The starting design is a helical minibinder of 85 residues, modelled against the sulfurtransferase TusA from Alphaproteobacteria.

Target sequence: MQKQLFDFTGLKCPLPVLKARRALKSMAIGQLAEITADDPAAPIDFQHFCETSGHMLEQQSEQDGLFTFLIRKSNE

Starting design: NNERIYRIAMEAFRSMLREEGVEMSEIFRFMESSRELRNAWSAFIDALDRLLAGESDEPDAEEFERFLAAARNLVEVFLRVRRRQ

The binder's first helix lays Tyr6 against target Leu15 and Leu18, and Met10 against target Pro14. From the second helix, Phe28 covers target Cys13, Ala41, Ile44 and Asp45, while Met31 meets target His48. The third helix runs from Arg38 and Ser42, both hydrogen-bonded to that histidine, through the nonpolar Trp41, Ile45 and Leu48, to Asp46 and Asp49, which face target Arg21 and Arg22.

All structures and effects on binding here are predictions, not measurements, and may be mistaken. Each mutant is built on and compared with the working design, the best one up to that point.

## F28M+V77T

F28M+V77T is computed to be roughly neutral, so the working design stays as it is. Binder Met28 covers the same target residues as the phenylalanine: Cys13, Ala41, Ile44 and Asp45. A flexible nonpolar chain can apparently stand in for the ring. Position 77, in the fourth helix, has no lasting contact with the target as valine or threonine.

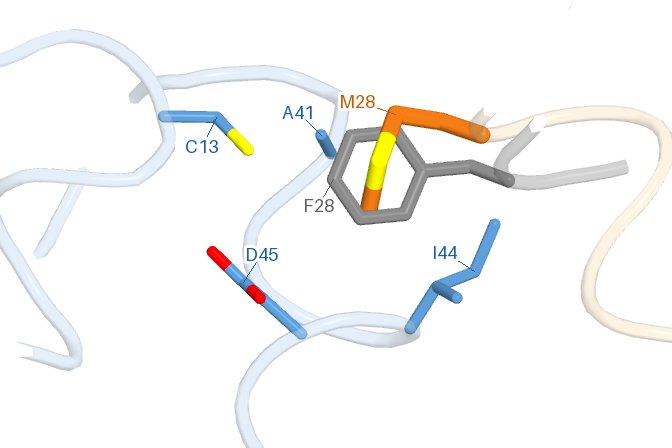
F28M beside target Cys13, Ala41, Ile44 and Asp45, with the old side chain gray, the new one orange and target residues blue. These views use one predicted model apiece and draw its polar contacts as dashes; the text counts only contacts that most of the models share.

## Y6H+E32S

Y6H+E32S is computed to be strongly unfavorable. The mutant cannot be placed reliably on the target, so its contacts are unknown. Binder Tyr6 had covered target Leu15 and Leu18, whereas binder Glu32 only grazed target Ile44. A smaller, more polar ring may suit the leucines poorly, though the swaps are not separated.

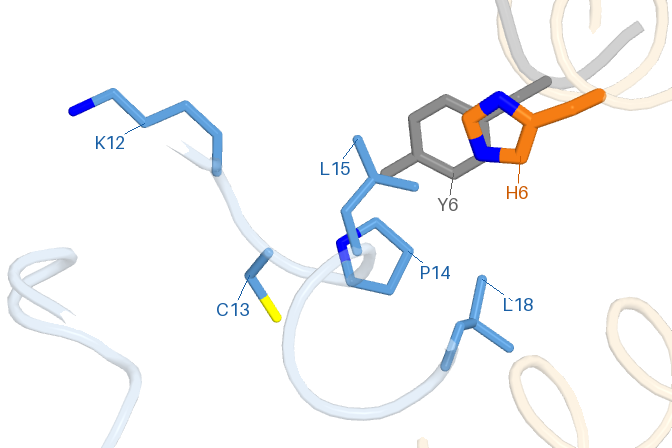
Y6H with target Lys12, Cys13, Pro14, Leu15 and Leu18.

## F28L+D46V

The pair F28L+D46V is computed to be unfavorable. Binder Leu28 keeps target Ala41 and Ile44 but no longer reaches Cys13 or Asp45. Uncharged Val46 gives up the salt bridge to target Arg21, and binder Ile45 also loses touch with that arginine. Either the thinner coverage or the missing charge could be responsible.

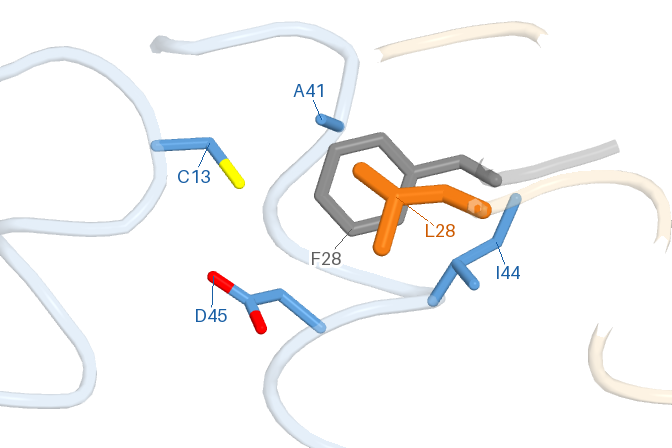
F28L with target Cys13, Ala41, Ile44 and Asp45.

## R38H+A53Y

For R38H+A53Y, the computed effect is unfavorable. Binder His38 trades the arginine's backbone hydrogen bond with target His48 for hydrogen bonds to His48 and Glu51, and also touches target Thr52. Binder Tyr53 leans on target Arg22, which alanine only brushed. These additions evidently do not pay, perhaps because binder Trp41 loses its hydrogen bond to target Asp45.

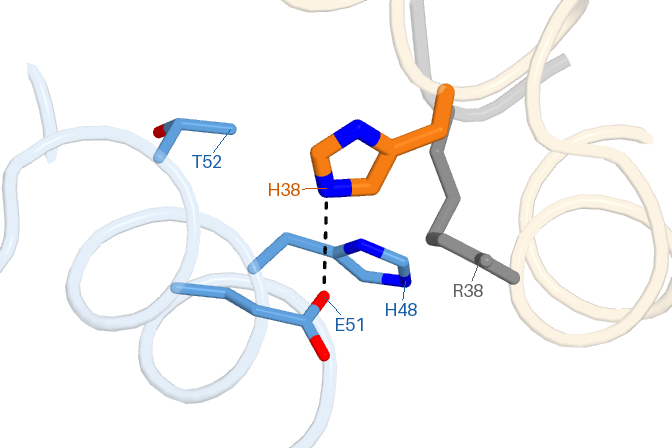
R38H with target His48, Glu51 and Thr52.

## F28W+L52M

F28W+L52M is also computed to be unfavorable. Despite its size, binder Trp28 contacts only target Cys13 and Ala41, leaving Ile44 and Asp45. Binder Met52 stays at the fringe of target Leu18 and Arg22, as the leucine did. The likelier problem is that the rigid double ring fits its patch poorly.

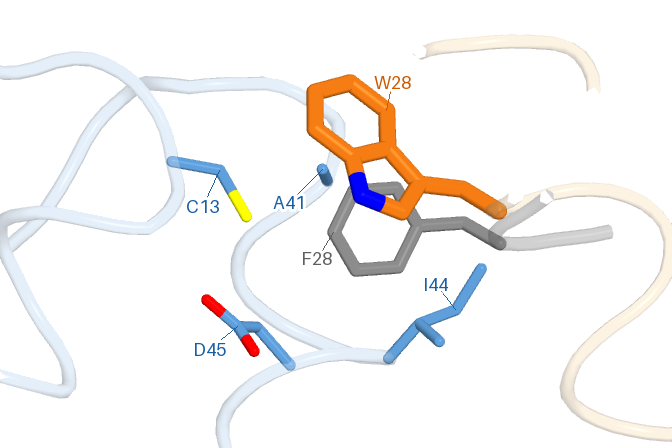
F28W with target Cys13, Ala41, Ile44 and Asp45.

## R38K+D49A

Combining R38K+D49A is computed to be unfavorable. Binder Lys38 still rests against target His48, but without the backbone hydrogen bond. Ala49 forfeits the salt bridges to target Arg21 and Arg22, the backbone hydrogen bond with Arg22 and the contact with Leu18. Binder Ile45 loses Arg21 as well. Removing an acid from so basic a patch is a plausible cost, although both ends of the third helix change here.

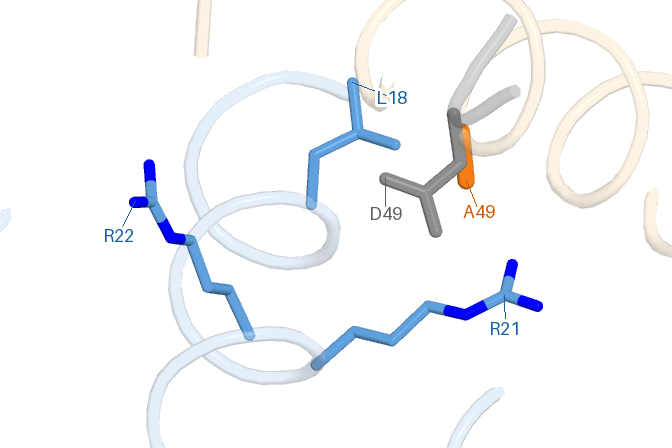
D49A with target Leu18, Arg21 and Arg22.

## M31Q+D46N

With M31Q+D46N, the computed result is strongly unfavorable. No dependable bound arrangement emerges, leaving only the old contacts to reason from. Glutamine puts a polar amide where binder Met31 lay against target His48. Asparagine keeps the shape of binder Asp46 but removes the charge that paired with target Arg21.

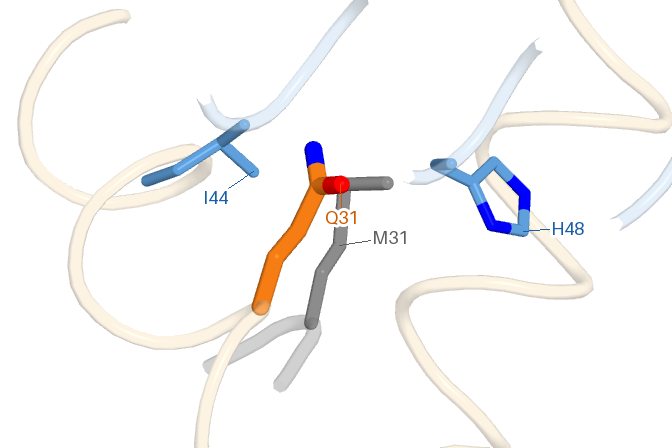
M31Q with target Ile44 and His48.

## N1E+Y6I

N1E+Y6I is computed to be unfavorable. At the binder's N-terminus, Glu1 forms a salt bridge with target Lys19, which asparagine only skimmed. Binder Ile6 keeps target Leu15 but loses Leu18, against which binder Leu52 now settles. The tyrosine's reach across both leucines may be worth more than an exposed ion pair.

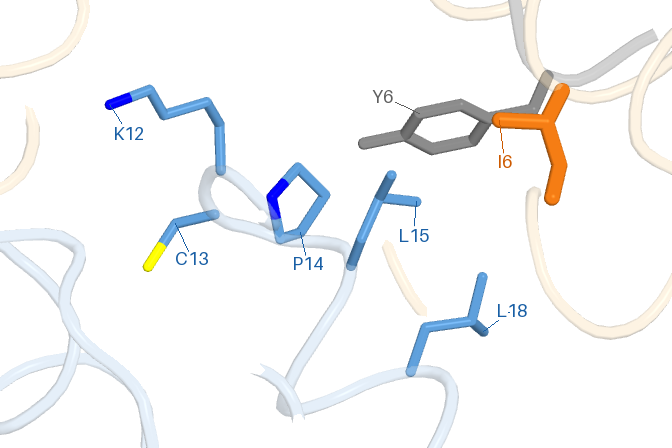
Y6I with target Lys12, Cys13, Pro14, Leu15 and Leu18.

## F28H+D46P

The effect of F28H+D46P is computed to be strongly unfavorable. Binder His28 retains target Cys13, Ala41 and Ile44 and hydrogen-bonds to target Asp45, while binder Trp41 loses its own bond to that aspartate. Pro46 touches target Arg21 without a salt bridge, and binder Ile45 loses that arginine. Proline also lacks a backbone NH and may distort the third helix.

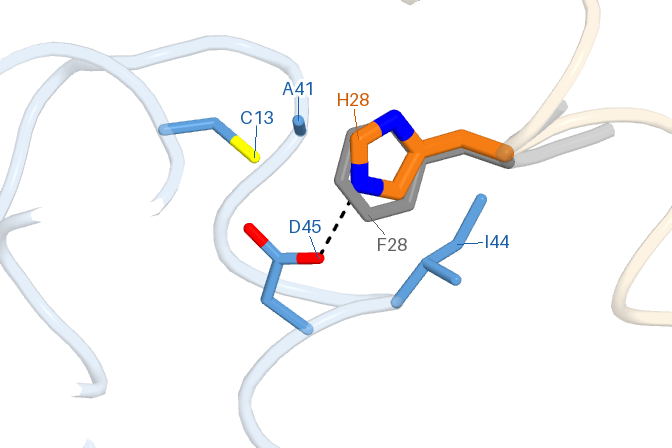
F28H with target Cys13, Ala41, Ile44 and Asp45.

## I45M+D46Y

I45M+D46Y is computed to be an unfavorable change. Binder Met45 keeps target Pro14 but shifts from Arg21 toward Val17 and Leu18. Tyr46 finds no stable partner, so the salt bridge to target Arg21 goes, as does the one from binder Asp49 to target Arg22. The new nonpolar contacts seem not to cover the loss of charge pairing.

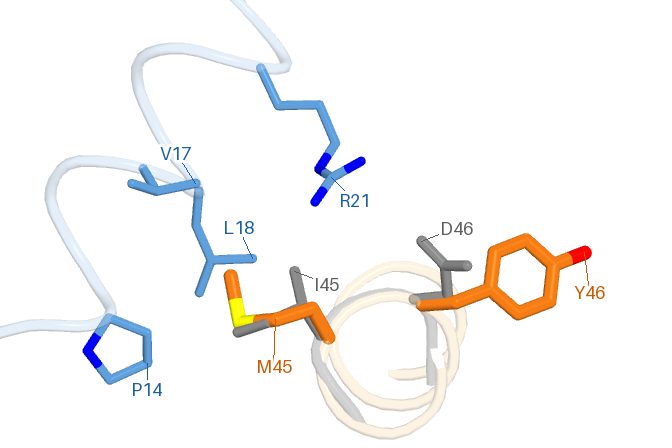
I45M and D46Y with target Pro14, Val17, Leu18 and Arg21.

## F28M+L52V

F28M+L52V is computed to be favorable and becomes the working design. Binder Met28 again matches the phenylalanine's contacts, and Val52, like leucine, only skirts target Leu18 and Arg22. Since F28M was neutral alongside V77T, the smaller residue at 52 may be what helps, but the contacts do not explain the gain.

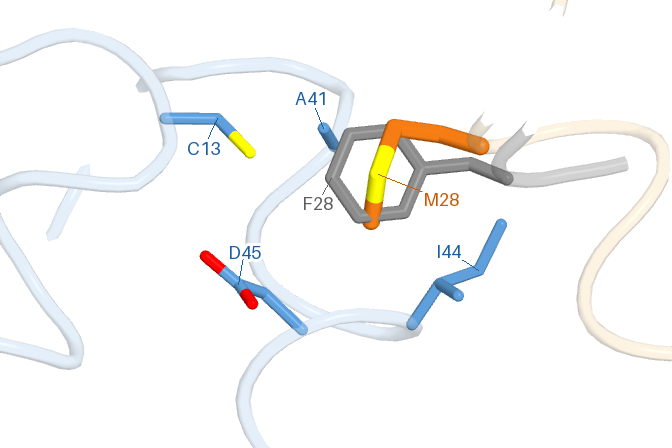
F28M with target Cys13, Ala41, Ile44 and Asp45.

## E32D+D46G

E32D+D46G is computed to be strongly unfavorable. Shortening binder Glu32 removes only a glancing contact with target Ile44, which binder Met31 now touches. Gly46 abandons the salt bridge to target Arg21, and its flexibility tends to destabilize a helix. That makes D46G the more probable cause.

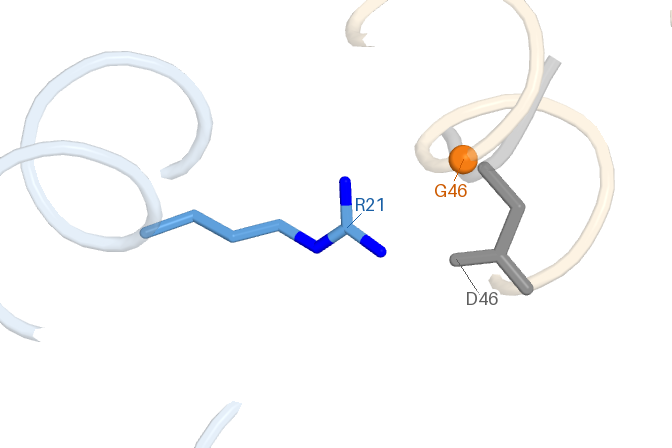
D46G with target Arg21.

## N1F+S42T

For N1F+S42T, the outcome is computed to be favorable, and both swaps are carried forward. In the preceding design, binder Asn1 has no persistent target contact. Phe1 lies against target Leu15, Leu18 and Arg22, while binder Thr42 preserves the serine's hydrogen bond to target His48. Extra burial of the leucines is an appealing explanation, though threonine may contribute.

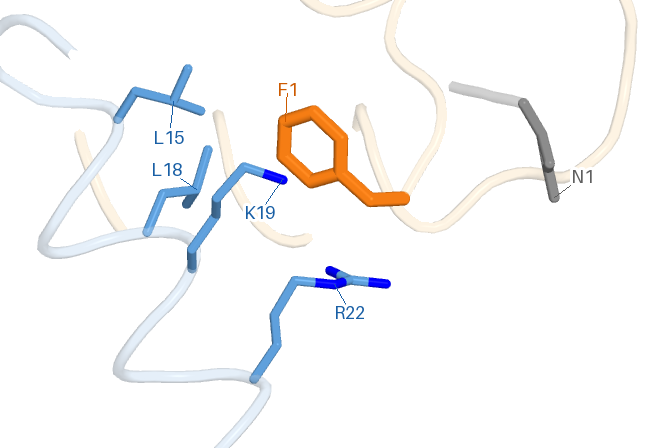
N1F with target Leu15, Leu18, Lys19 and Arg22, with the old binder superposed on the new pose.

## F1Y+W41Y

F1Y+W41Y is computed to be favorable, and this mutant takes over as the working design. Binder Tyr1 keeps target Leu15 and Arg22 and exchanges Leu18 for Lys19. Binder Trp41 had by now been resting on target Cys13 and Pro14, without its original hydrogen bond. Tyr41 instead lies against target Asp45 and His48 and hydrogen-bonds to the aspartate. A ring with a polar tip plausibly suits both partly charged surroundings.

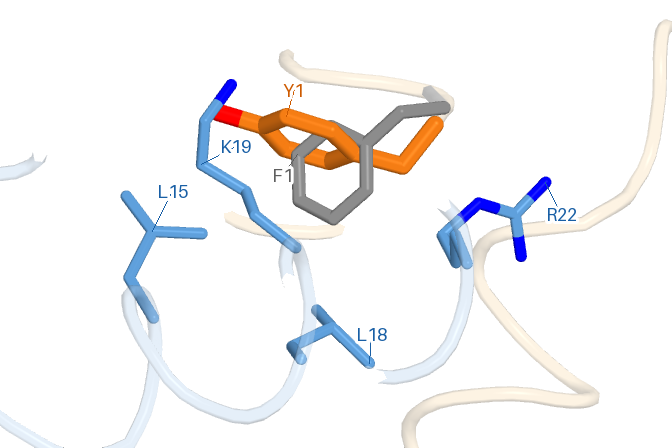
F1Y with target Leu15, Leu18, Lys19 and Arg22.

## Y1W+D49E

The computed effect of Y1W+D49E is unfavorable. Binder Trp1 touches the same target residues that phenylalanine did, regaining Leu18 and dropping Lys19. In the working design, binder Asp49 forms salt bridges with target Arg21, Arg22 and Lys25. The longer Glu49 keeps those to Arg21 and Lys25 but misses Arg22 and no longer nestles against Arg21. Side-chain length may therefore matter as well as charge.

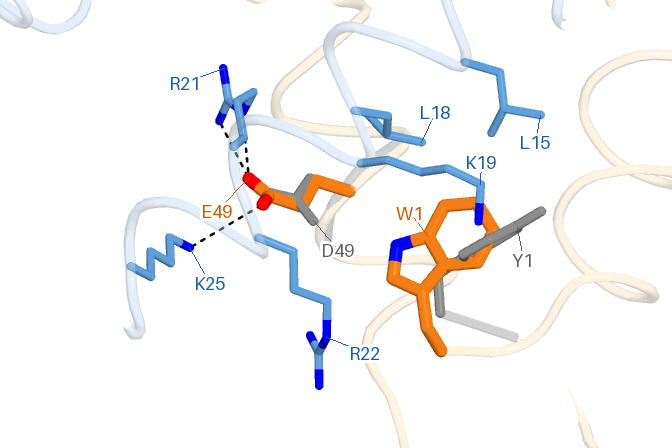
D49E and Y1W with target Leu15, Leu18, Lys19, Arg21, Arg22 and Lys25.

## M10F+E32Y

M10F+E32Y is computed to make little difference and is not kept. Binder Phe10 sits against target Pro14, as methionine did. Binder Glu32 only brushed target Gln47, whereas Tyr32 contacts Ile44, Gln47 and Glu51 and hydrogen-bonds to Glu51 and the His48 backbone. The contacts do not reveal why this larger footprint brings no gain.

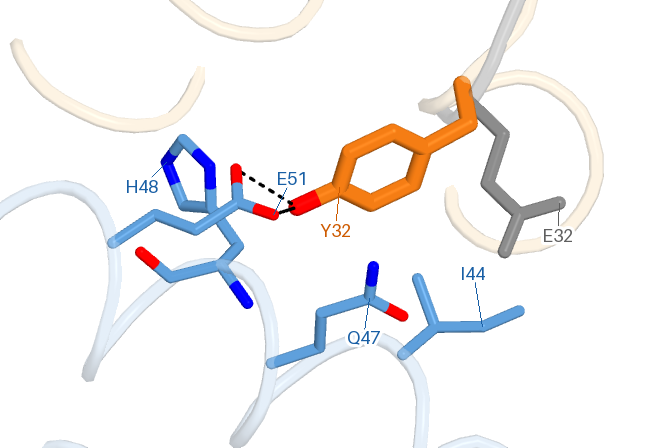
E32Y with target Ile44, Gln47, His48 and Glu51.

## R38E+L48I

R38E+L48I is computed to be unfavorable. Binder Glu38 remains against target His48 but loses the backbone hydrogen bond and brings a negative charge close to target Glu51. Binder Ile48 keeps the leucine's contact with target Leu18, and binder Asp49 regains a backbone hydrogen bond with target Arg22. The charge reversal is the likelier liability.

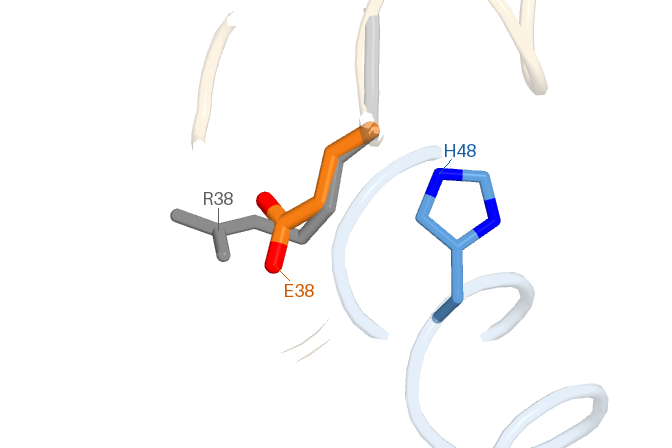
R38E with target His48.

## What the target wants

The best design overall is the one reached with F1Y+W41Y. Relative to the start it carries N1Y+F28M+W41Y+S42T+L52V, a combination computed to be strongly favorable, and its interface is predicted with confidence.

Final design: YNERIYRIAMEAFRSMLREEGVEMSEIMRFMESSRELRNAYTAFIDALDRLVAGESDEPDAEEFERFLAAARNLVEVFLRVRRRQ

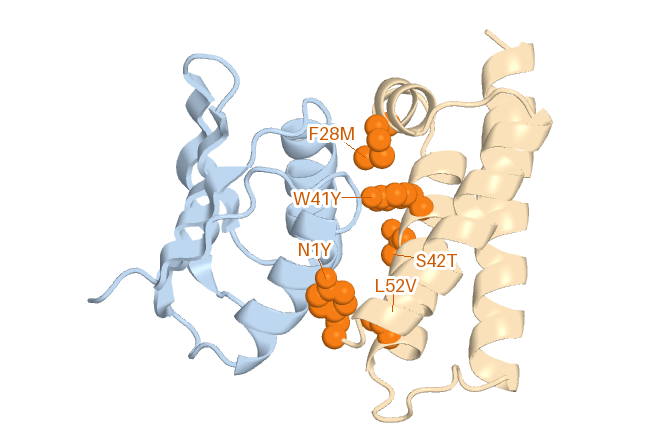
The whole final complex, with the target pale blue, the binder pale orange and side chains that differ from the start as orange spheres.

Because the swaps come in pairs, preferences at single positions are inferences. The predictions favor short acids facing the target's basic patch: binder Asp46 opposite Arg21, and Asp49 among Arg21, Arg22 and Lys25. Every mutant that replaces either aspartate does worse, even with glutamate at 49.

Over target Pro14, Leu15 and Leu18, the predictions favor nonpolar cover from binder Tyr6, Met10, Ile45 and Leu48, extended by tyrosine or phenylalanine at position 1. Near target Cys13 and Ala41, binder position 28 accepts methionine or phenylalanine, while leucine, tryptophan and histidine appear only in poorer mutants.

Around target Asp45 and His48, the favored binder residues combine close packing with hydrogen bonding: Met31, Arg38, Tyr41, and threonine or serine at 42. All the replacements tried for Arg38 lose its backbone hydrogen bond and occur in unfavorable mutants.

The predictions argue against smaller side chains at binder position 6, an acid near target Glu51, and proline or glycine at binder position 46. Added contacts at the rim, as from binder Tyr32 or Tyr53, are no guarantee of stronger predicted binding.